The target is the TrpR like protein, YerC/YecD, from the Parcubacteria group.

Target sequence: MSKYSPHNRLSDTAAGEIFIQFCRYLSELRSPQEMAQAFGDLLSKQEVAMIAKRLQIAIHLIDGHKYSYICKQIKTSPATVARINLWLQEAGEGFRLLYERGAKYRIKKRPSSVWEKERRYVRRKYPMYFWPQLLMEEIARQANARQRTRILGVMRLLERKGKLTKDIEALRSFLERSETGIRPSSS

Starting binder: MTFFQQNLDFVQRKKDEGVSYDEVYDQVYAEAEEYLDTSDEDPEDILFFTVLFIFAVDYLEERANQ

Modelled complex:
């Protein structure tokens, strides 16, 4: 309430001491099972869920995942993800400490192919401006008949999944015309 | 060219395990389908990465047939 009052300094000191004791008691816990018991007593079910989601959002953001992926995996809003991302940029040492010490809980069975690593990298470095112009030129220059058939097969997969965008439709049309030998007039 | 080299390394590893080039393509196709089903909704990225793997498979297959 009186955030500018000098007398809040004493209240802040007492709150700080209570917080330090809280941290001391929590640091004596030795296992996830003991943490679950302690959090079950200290927090409501809703508070536990909120804190657990915040950590998972931060972990996914440090891993470089897109907002849409995070929202789907954790059932949260883009606004919530953006707020955690802003905090990671301004501070976030606690999240990074937990991320580092919890690495064993994130090491999944490979074989996430090299493909997954490259997908993440290209998505961050080469935005859609790169995709329609440069990819179409490269596909037309390099694709042989077998490669065109395989690429068109992937586009049929996308169509079956309801994910055929206008940019992909344009590329499909270009590849189909190139297969027949008909080229768009250019000047 | 780091992306293409990494794709070549993946394909070569599968060949060392005894997987044929057609089977590597089928695995790449199945992996793309899994990603479309499970999480990412940017199909342009999926197409782009799958094209890179298609080129890597064909490159190694052509060299192996020389």
């Amino acid at each position: 309430m009186s955030k500018y009052s000098p007398h809040n300094r004493l209240s802040d000191t007492a709150a700080g001491e209570i917080f330090i004791q809280f941290c001391r008691y929590l640091s004596e816990l030795r296992s996830p099972q003991e943490m679950a018991q302690a959090f079950g007593d200290l927090l409501s079910k809703q508070e536990v869920a909120m804190i657990a989601k915040r950590l998972q959002i931060a972990i996914h953001l440090i891993d470089g995942h897109k907002y849409s992926y995070i929202c789907k995996q954790i059932k949260t809003s883009p606004a919530t993800v953006a707020r955690i991302n802003l905090w990671l940029q301004e501070a976030g040492e606690g999240f990074r400490l937990l991320y580092e010490r919890g690495a064993k809980y994130r090491i999944k069975k490979r074989p996430s192919s090299v493909w997954e690593k490259e997908r993440r990298y290209v998505r961050r470095k080469y935005p859609m401006y790169f995709w329609p112009q440069l990819l179409m030129e490269e596909i037309a220059r390099q694709a042989n008949a077998r490669q065109r058939t395989r690429i068109l097969g992937v586009m049929r997969l996308l169509e079956r999944k309801g994910k055929l965008t206008k940019d992909i439709e344009a590329l499909r049309s270009f590849l189909e015309r190139s297969e027949t030998g008909i080229r768009p007039s250019s000047s | 060219m780091t992306f293409f080299q990494q794709n070549l390394d993946f394909v070569q590893r599968k060949k060392d395990e005894g997987v044929s080039y057609d089977e590597v393509y089928d695995q790449v196709y199945a992996e793309a389908e899994e990603y479309l089903d499970t999480s990412d909704e940017d199909p342009e990225d999926i197409l782009f990465f799958t094209v890179l793997f298609i080129f890597a498979v064909d490159y190694l297959e052509e060299r192996a047939n020389q």

All structures and binding outcomes here are computed estimates, and none has been tested by experiment.

## Design 1

What happens when the binder takes F to K at position 3, in helix 1, and D to E at position 40, in a loop?

Result: Predicted binding is essentially unchanged. Neither version settles into a trustworthy placement on the target, so there are no contacts to compare. The starting binder remains the incumbent, the best design so far.

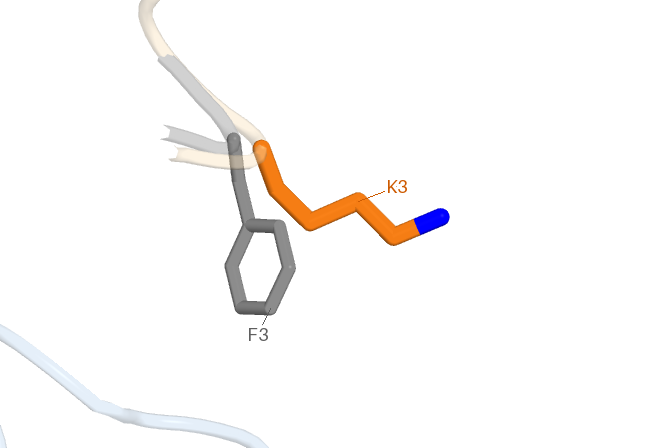
F to K at position 3, with the old side chain gray and the new one orange; target residues, blue in these close-ups, are too distant to appear. Only one of the repeated predictions is pictured each time, with dashes for its possible hydrogen bonds; the text goes by what most predictions agree on, which may be fewer bonds.

## Design 2

How does the binder fare with D to M at position 45 and T to A at position 50, both in helix 3?

Result: Predicted binding is improved, and a credible complex emerges. Binder M45 only grazes target Y126, while A50 rests against target V154. Losing a charge and a hydroxyl may help this helix lie on a nonpolar surface, though the effects cannot be separated. Both replacements enter the incumbent.

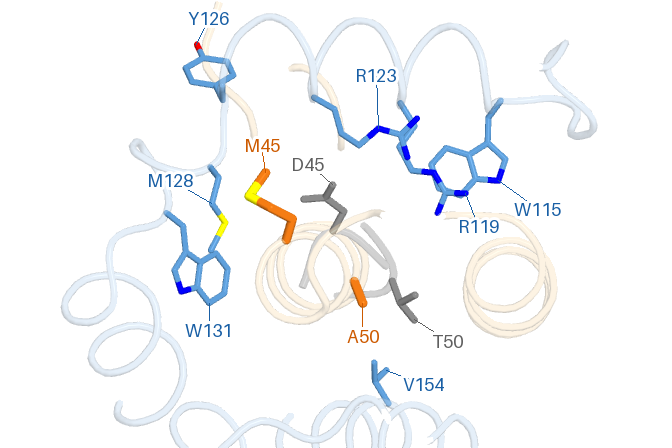
D to M at position 45 and T to A at position 50, with target residues including Y126 and V154.

## Design 3

What follows from E to Y at position 31, in helix 2, and I to W at position 54, in helix 3?

Result: Predicted affinity decreases sharply, and the placement becomes uncertain. In the incumbent, binder E31 lies against target W115, and I54 nestles among target Q147, R150 and I151. Tryptophan may be too bulky for that niche, although the tyrosine could also be responsible. Neither is kept.

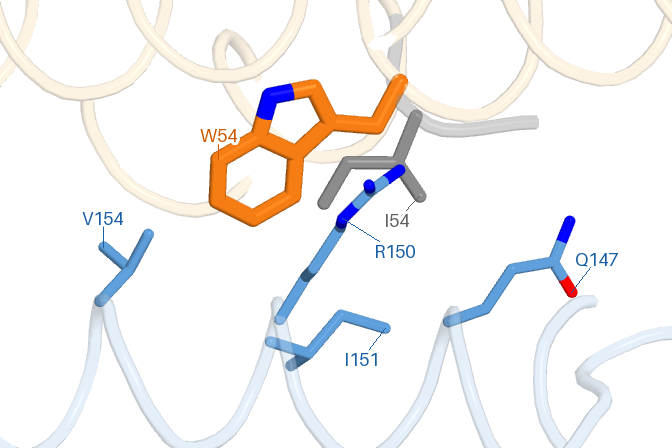
I to W at position 54, beside target Q147, R150, I151 and V154.

## Design 4

What is the effect of L to F at position 36, in helix 2, with E to R at loop position 41?

Result: This design underperforms in silico, lacks a dependable binding mode and is dropped. Binder L36 had fitted against target L157, L158, K161 and K163, where a rigid ring may sit less easily. Binder E41 had brushed target R123, so arginine could bring like charges together.

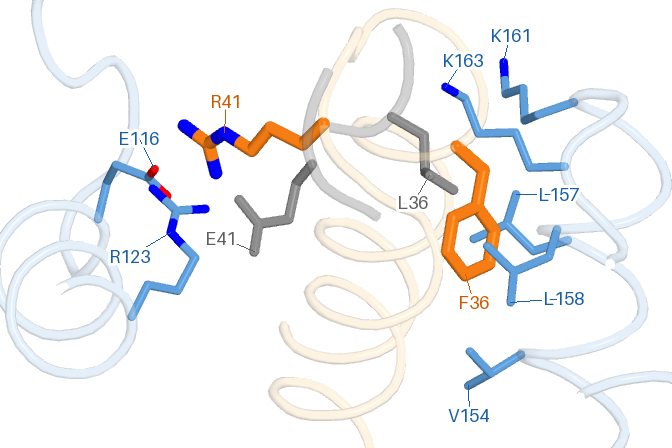
L to F at position 36 and E to R at position 41, overlaid on the earlier pose near target R123, L157, L158 and K161.

## Design 5

Consider Y to G at position 25 and D to E at position 37, in helix 2, plus M to D at position 45. How do they compare with the incumbent?

Result: Predicted binding is reduced, with no reliable complex. Previously, binder Y25 leaned on target R150, D37 formed a salt bridge with target K161, and M45 skimmed target Y126. Restoring the starting aspartate at 45 may undo part of the earlier gain, but any of these replacements could contribute. The incumbent stays.

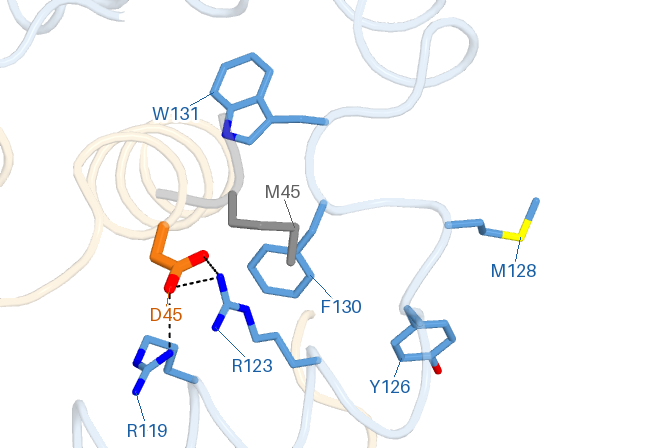
M to D at position 45, with target residues including R123, Y126 and W131.

## Design 6

What comes of D to G at position 37 together with E to D at position 44, in helix 3?

Result: The pair is predicted to be damaging, leaves the binder's placement unresolved and is discarded. Glycine cannot reproduce binder D37's salt bridge to target K161, and it tends to loosen helices. Binder E44 had hydrogen-bonded to target T165 and touched W131 and I168, close to the like-charged D167. Aspartate keeps the charge but shortens the reach.

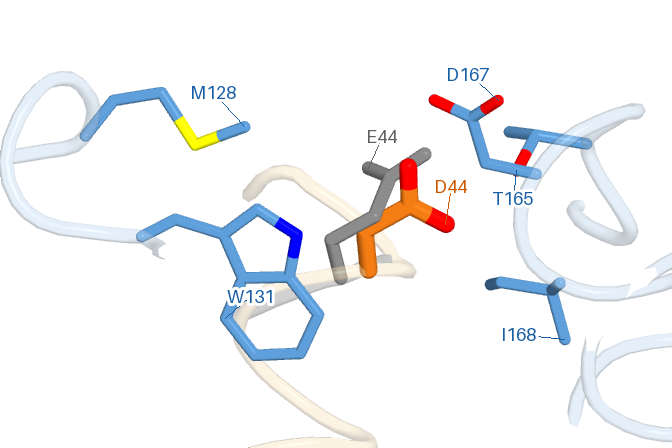
E to D at position 44, overlaid on the earlier pose near target T165, D167 and I168.

## Design 7

How does the binder respond to Y to E at position 29, in helix 2, with V to M at position 51 and F to L at position 55, in helix 3?

Result: Predicted affinity increases. Binder M51 keeps valine's contacts with target M136 and I151 and also reaches I139. Binder L55 retains target I139 but gives up A143 and Q147. Binder E29 only brushes target L157, whereas tyrosine covered both V154 and L157.

Flexible methionine plausibly fills the hydrophobic patch better, with leucine making room, but no replacement is isolated. All three join the incumbent.

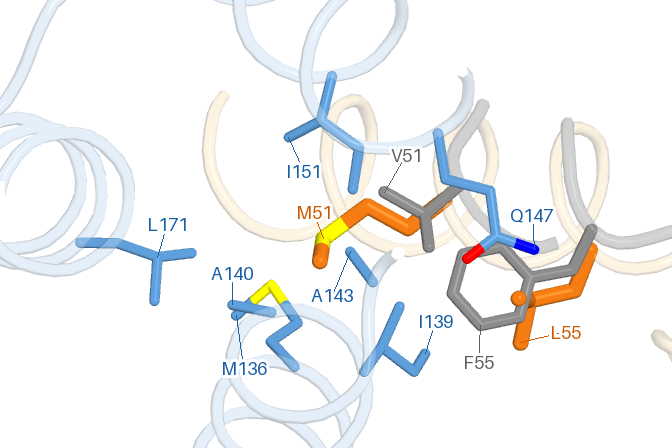
V to M at position 51 and F to L at position 55, with target residues including M136, I139 and I151.

## Design 8

What if the binder carries D to A at position 37 and S to N at loop position 39?

Result: Predicted binding is reduced. Binder D37's salt bridge with target K161 disappears, as does S39's backbone hydrogen bond to target K163. Elsewhere, binder E41 hydrogen-bonds to target H65, E44 pairs with target K66, and P43 meets target I168. These additions apparently fail to make up for the lost polar links, and the incumbent stands.

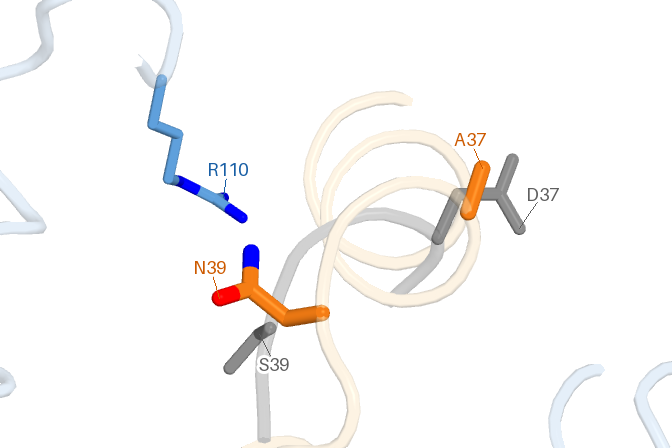
D to A at position 37 and S to N at position 39, with target R110.

## Design 9

What does E to D at position 44 do alongside L to F at position 47, also in helix 3?

Result: The pair is predicted to be tolerated, without a clear gain, so it is not adopted. Binder D44 preserves the hydrogen bond to target T165, hinting that the glycine was the greater problem in design 6. Binder F47 keeps leucine's partners, target M136, V154, M155 and I168, and adds I151, L158 and L171. Binder L55 also reaches target Q147. The pocket seems to accept a ring, but more contact need not mean better predicted binding.

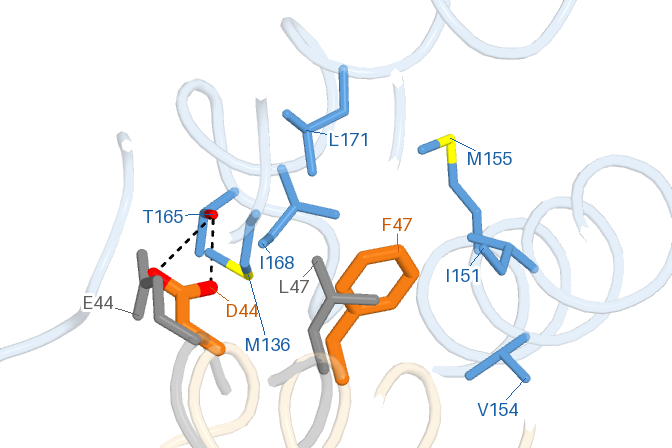
E to D at position 44 and L to F at position 47, with target residues including M136, M155, T165 and I168.

## Design 10

How do D to E at position 37 and P to Y at position 43, early in helix 3, play out?

Result: The design underperforms badly in silico, loses its well-defined placement and is set aside. Binder P43 had tucked against target K163 and T165. Compact proline suits the start of a helix, while tyrosine may crowd this spot. Lengthening binder D37 could also disturb its pairing with target K161.

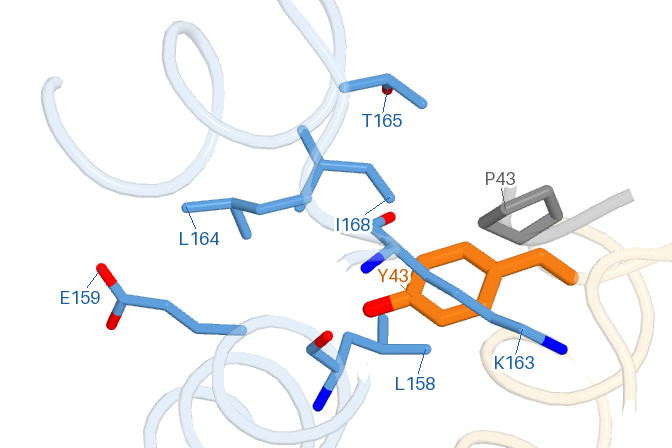
P to Y at position 43, overlaid on the earlier pose near target K163, L164 and T165.

## Design 11

What is the outcome of L to I at position 47 with F to Q at position 48, neighbors in helix 3?

Result: Predicted affinity decreases steeply, and no convincing complex forms. Binder L47 had occupied the pocket of target M136, V154, M155 and I168, while F48 covered target P132, L135 and M136. Isoleucine branches nearer the backbone and may fit poorly, and glutamine brings a polar amide to a greasy surface. Neither is retained.

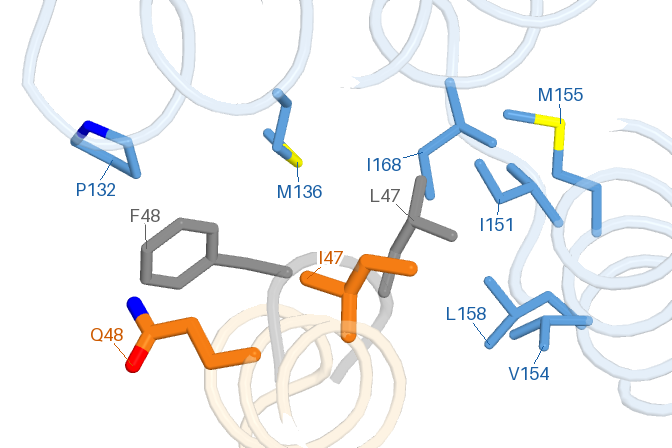
L to I at position 47 and F to Q at position 48, overlaid on the earlier pose near target P132, M136 and M155.

## Design 12

Where do P to M at position 43 and E to A at position 44 leave the binder?

Result: They are predicted to be severely damaging, and the binding mode becomes doubtful. Methionine removes binder P43's rigid ring from beside target K163 and T165. Alanine loses binder E44's side-chain hydrogen bonding to target T165. Any relief from repulsion by target D167 seems insufficient, and the incumbent holds.

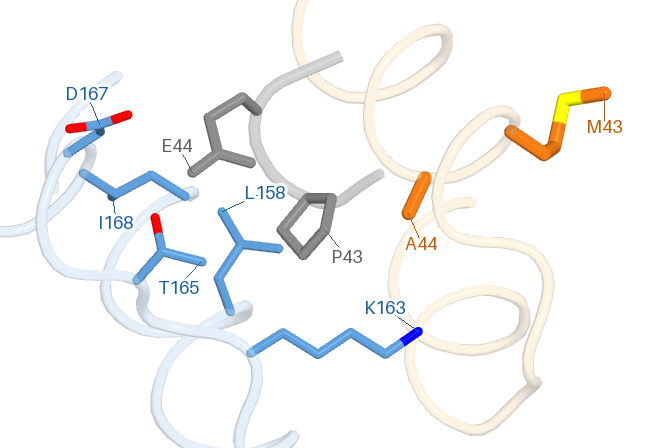
P to M at position 43 and E to A at position 44, overlaid on the earlier pose near target K163, T165 and D167.

## Design 13

What happens with Y to G at position 25 when its partner is R to K at position 63, late in helix 3?

Result: This design outperforms the incumbent in silico and takes its place. Where binder Y25 pressed against target R150, G25 makes a backbone hydrogen bond to it. Binder D22 gains such a bond too, and V28 now meets target R150 and V154. Position 63 has no lasting target contact either way.

Removing the ring probably lets helix 2 approach more closely. The glycine also appeared in design 5, a reminder that a group's outcome cannot be assigned to each member.

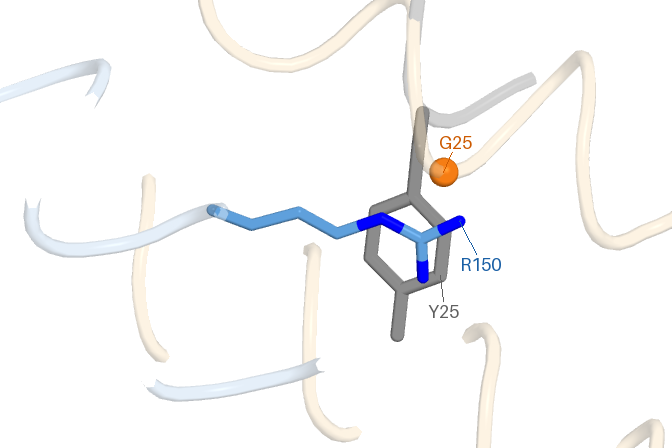
Y to G at position 25, beside target R150.

## Design 14

How does helix 2 take Y to L at position 21 and E to P at position 29?

Result: Predicted binding is greatly reduced, and the pair is rejected. Binder L21 loses tyrosine's faint touch on target R150. Binder E29 had lain against target G153 and L157 and formed a salt bridge with R160; proline keeps only G153. Binder V28 parts from target R150 and V154, and P43 from T165, although M45 gains target P132. A mid-helix proline may distort the backbone, which would fit these wider losses.

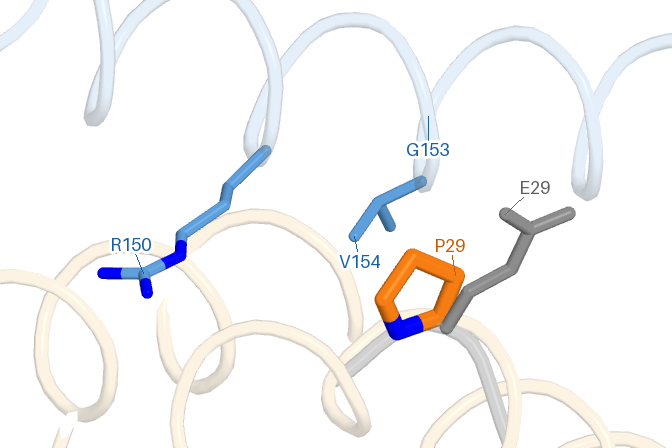
E to P at position 29, near target R150, G153 and V154.

## Design 15

What results from N to G at position 7, in helix 1, and F to L at position 48?

Result: The combination is predicted to be advantageous and becomes the incumbent. Position 7 has no persistent target contact before or after. Binder L48 keeps target L135 and M136 but releases P132. The binder shifts: E44 reaches target M136 and I46 reaches L158, while V28 leaves target R150 and V154. A smaller side chain that stays hydrophobic, unlike the earlier glutamine, may let helix 3 seat better, though glycine could contribute indirectly.

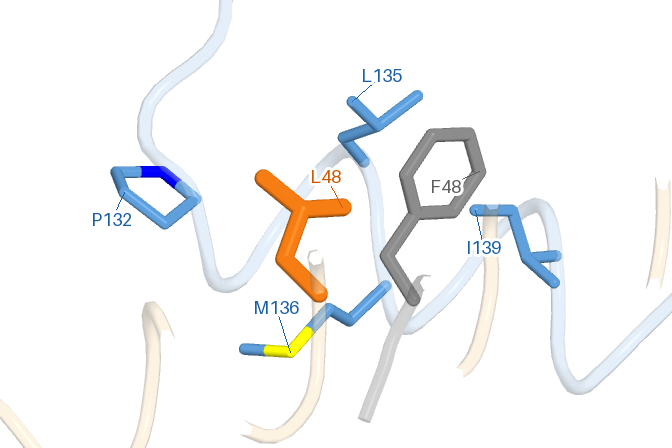
F to L at position 48, with target P132, L135, M136 and I139.

## Design 16

How does the binder fare with E to F at position 33, in helix 2, plus P to I at position 43 and D to K at position 58, in helix 3?

Result: Predicted affinity decreases drastically, with no trustworthy placement, so none is kept. Binder E33 had touched target L157 and paired with K161. Binder D58 had a salt bridge to target R146 and a hydrogen bond to Q147. Phenylalanine removes one charge attraction, and lysine probably turns the other into repulsion. Binder P43's fit against target K163 and T165 is sacrificed as well.

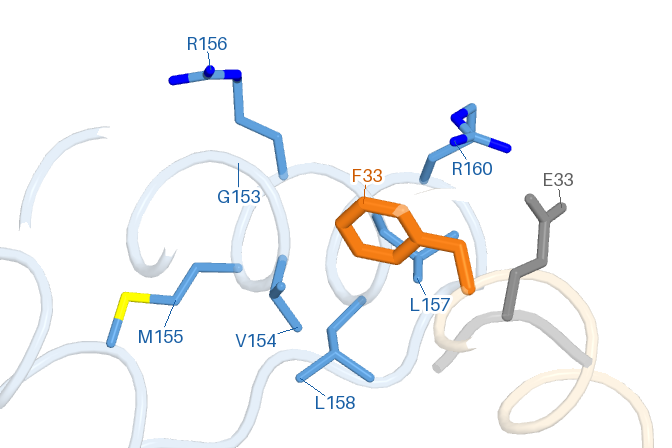
E to F at position 33, overlaid on the earlier pose near target R156, L157 and R160.

## Design 17

What follows from M to V at position 45 and Y to I at position 59, both in helix 3?

Result: The design underperforms by a wide margin in silico, and the incumbent remains. Neither original binder residue holds a consistent target contact. Binder V45 just grazes target W131, I59 stays unengaged, and the binder shifts so that I46 loses target L158. These contacts do little to explain so large a drop.

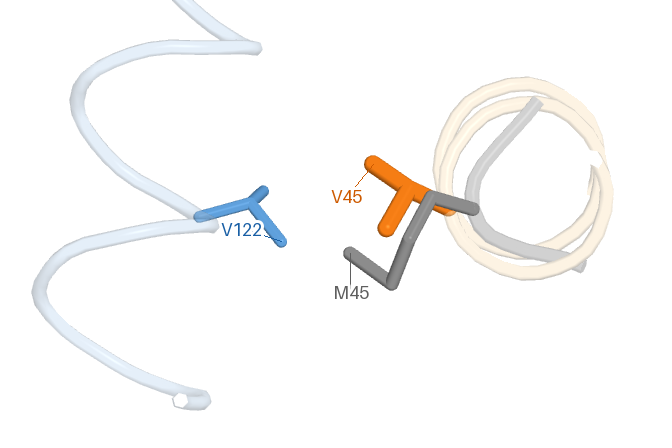
M to V at position 45, with target V122.

## What the predictions favor

Design 15 is the best overall, with a confidently modeled interface and predicted binding far better than the start's.

Final binder: MTFFQQGLDFVQRKKDEGVSYDEVGDQVEAEAEEYLDTSDEDPEMILLFAMLFILAVDYLEEKANQ

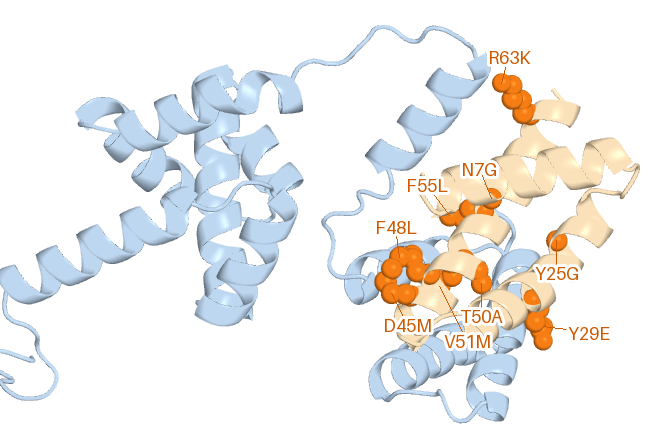
The final complex, with the target pale blue, the binder pale orange and side chains that differ from the start as orange spheres.

The predictions favor a largely aliphatic face on binder helix 3. Its I46, L47, L48, A50, M51, I54 and L55 cover target L135, M136, I139, I151, V154, M155, L158 and I168. Position 47 accepts leucine or phenylalanine, while the best design uses leucine at 48 and 55, small alanine at 50 and flexible methionine at 51.

Around that core, acidic binder residues suit the target's positive charges. Binder D22 and D26 pair with target R150; D22, D58 and E61 with target R146; and E33 and D37 with target K161. The models also favor glycine at binder position 25, leucine at 36, proline at 43, and an acidic residue at 44 to hydrogen-bond with target T165.

Since replacements came in groups, the cautions are inferences. The predictions argue against replacing binder D37 or P43, putting proline within helix 2, crowding position 54, making 48 polar, exchanging M45 for aspartate or valine, and removing or reversing the charges that face target K161 and R146.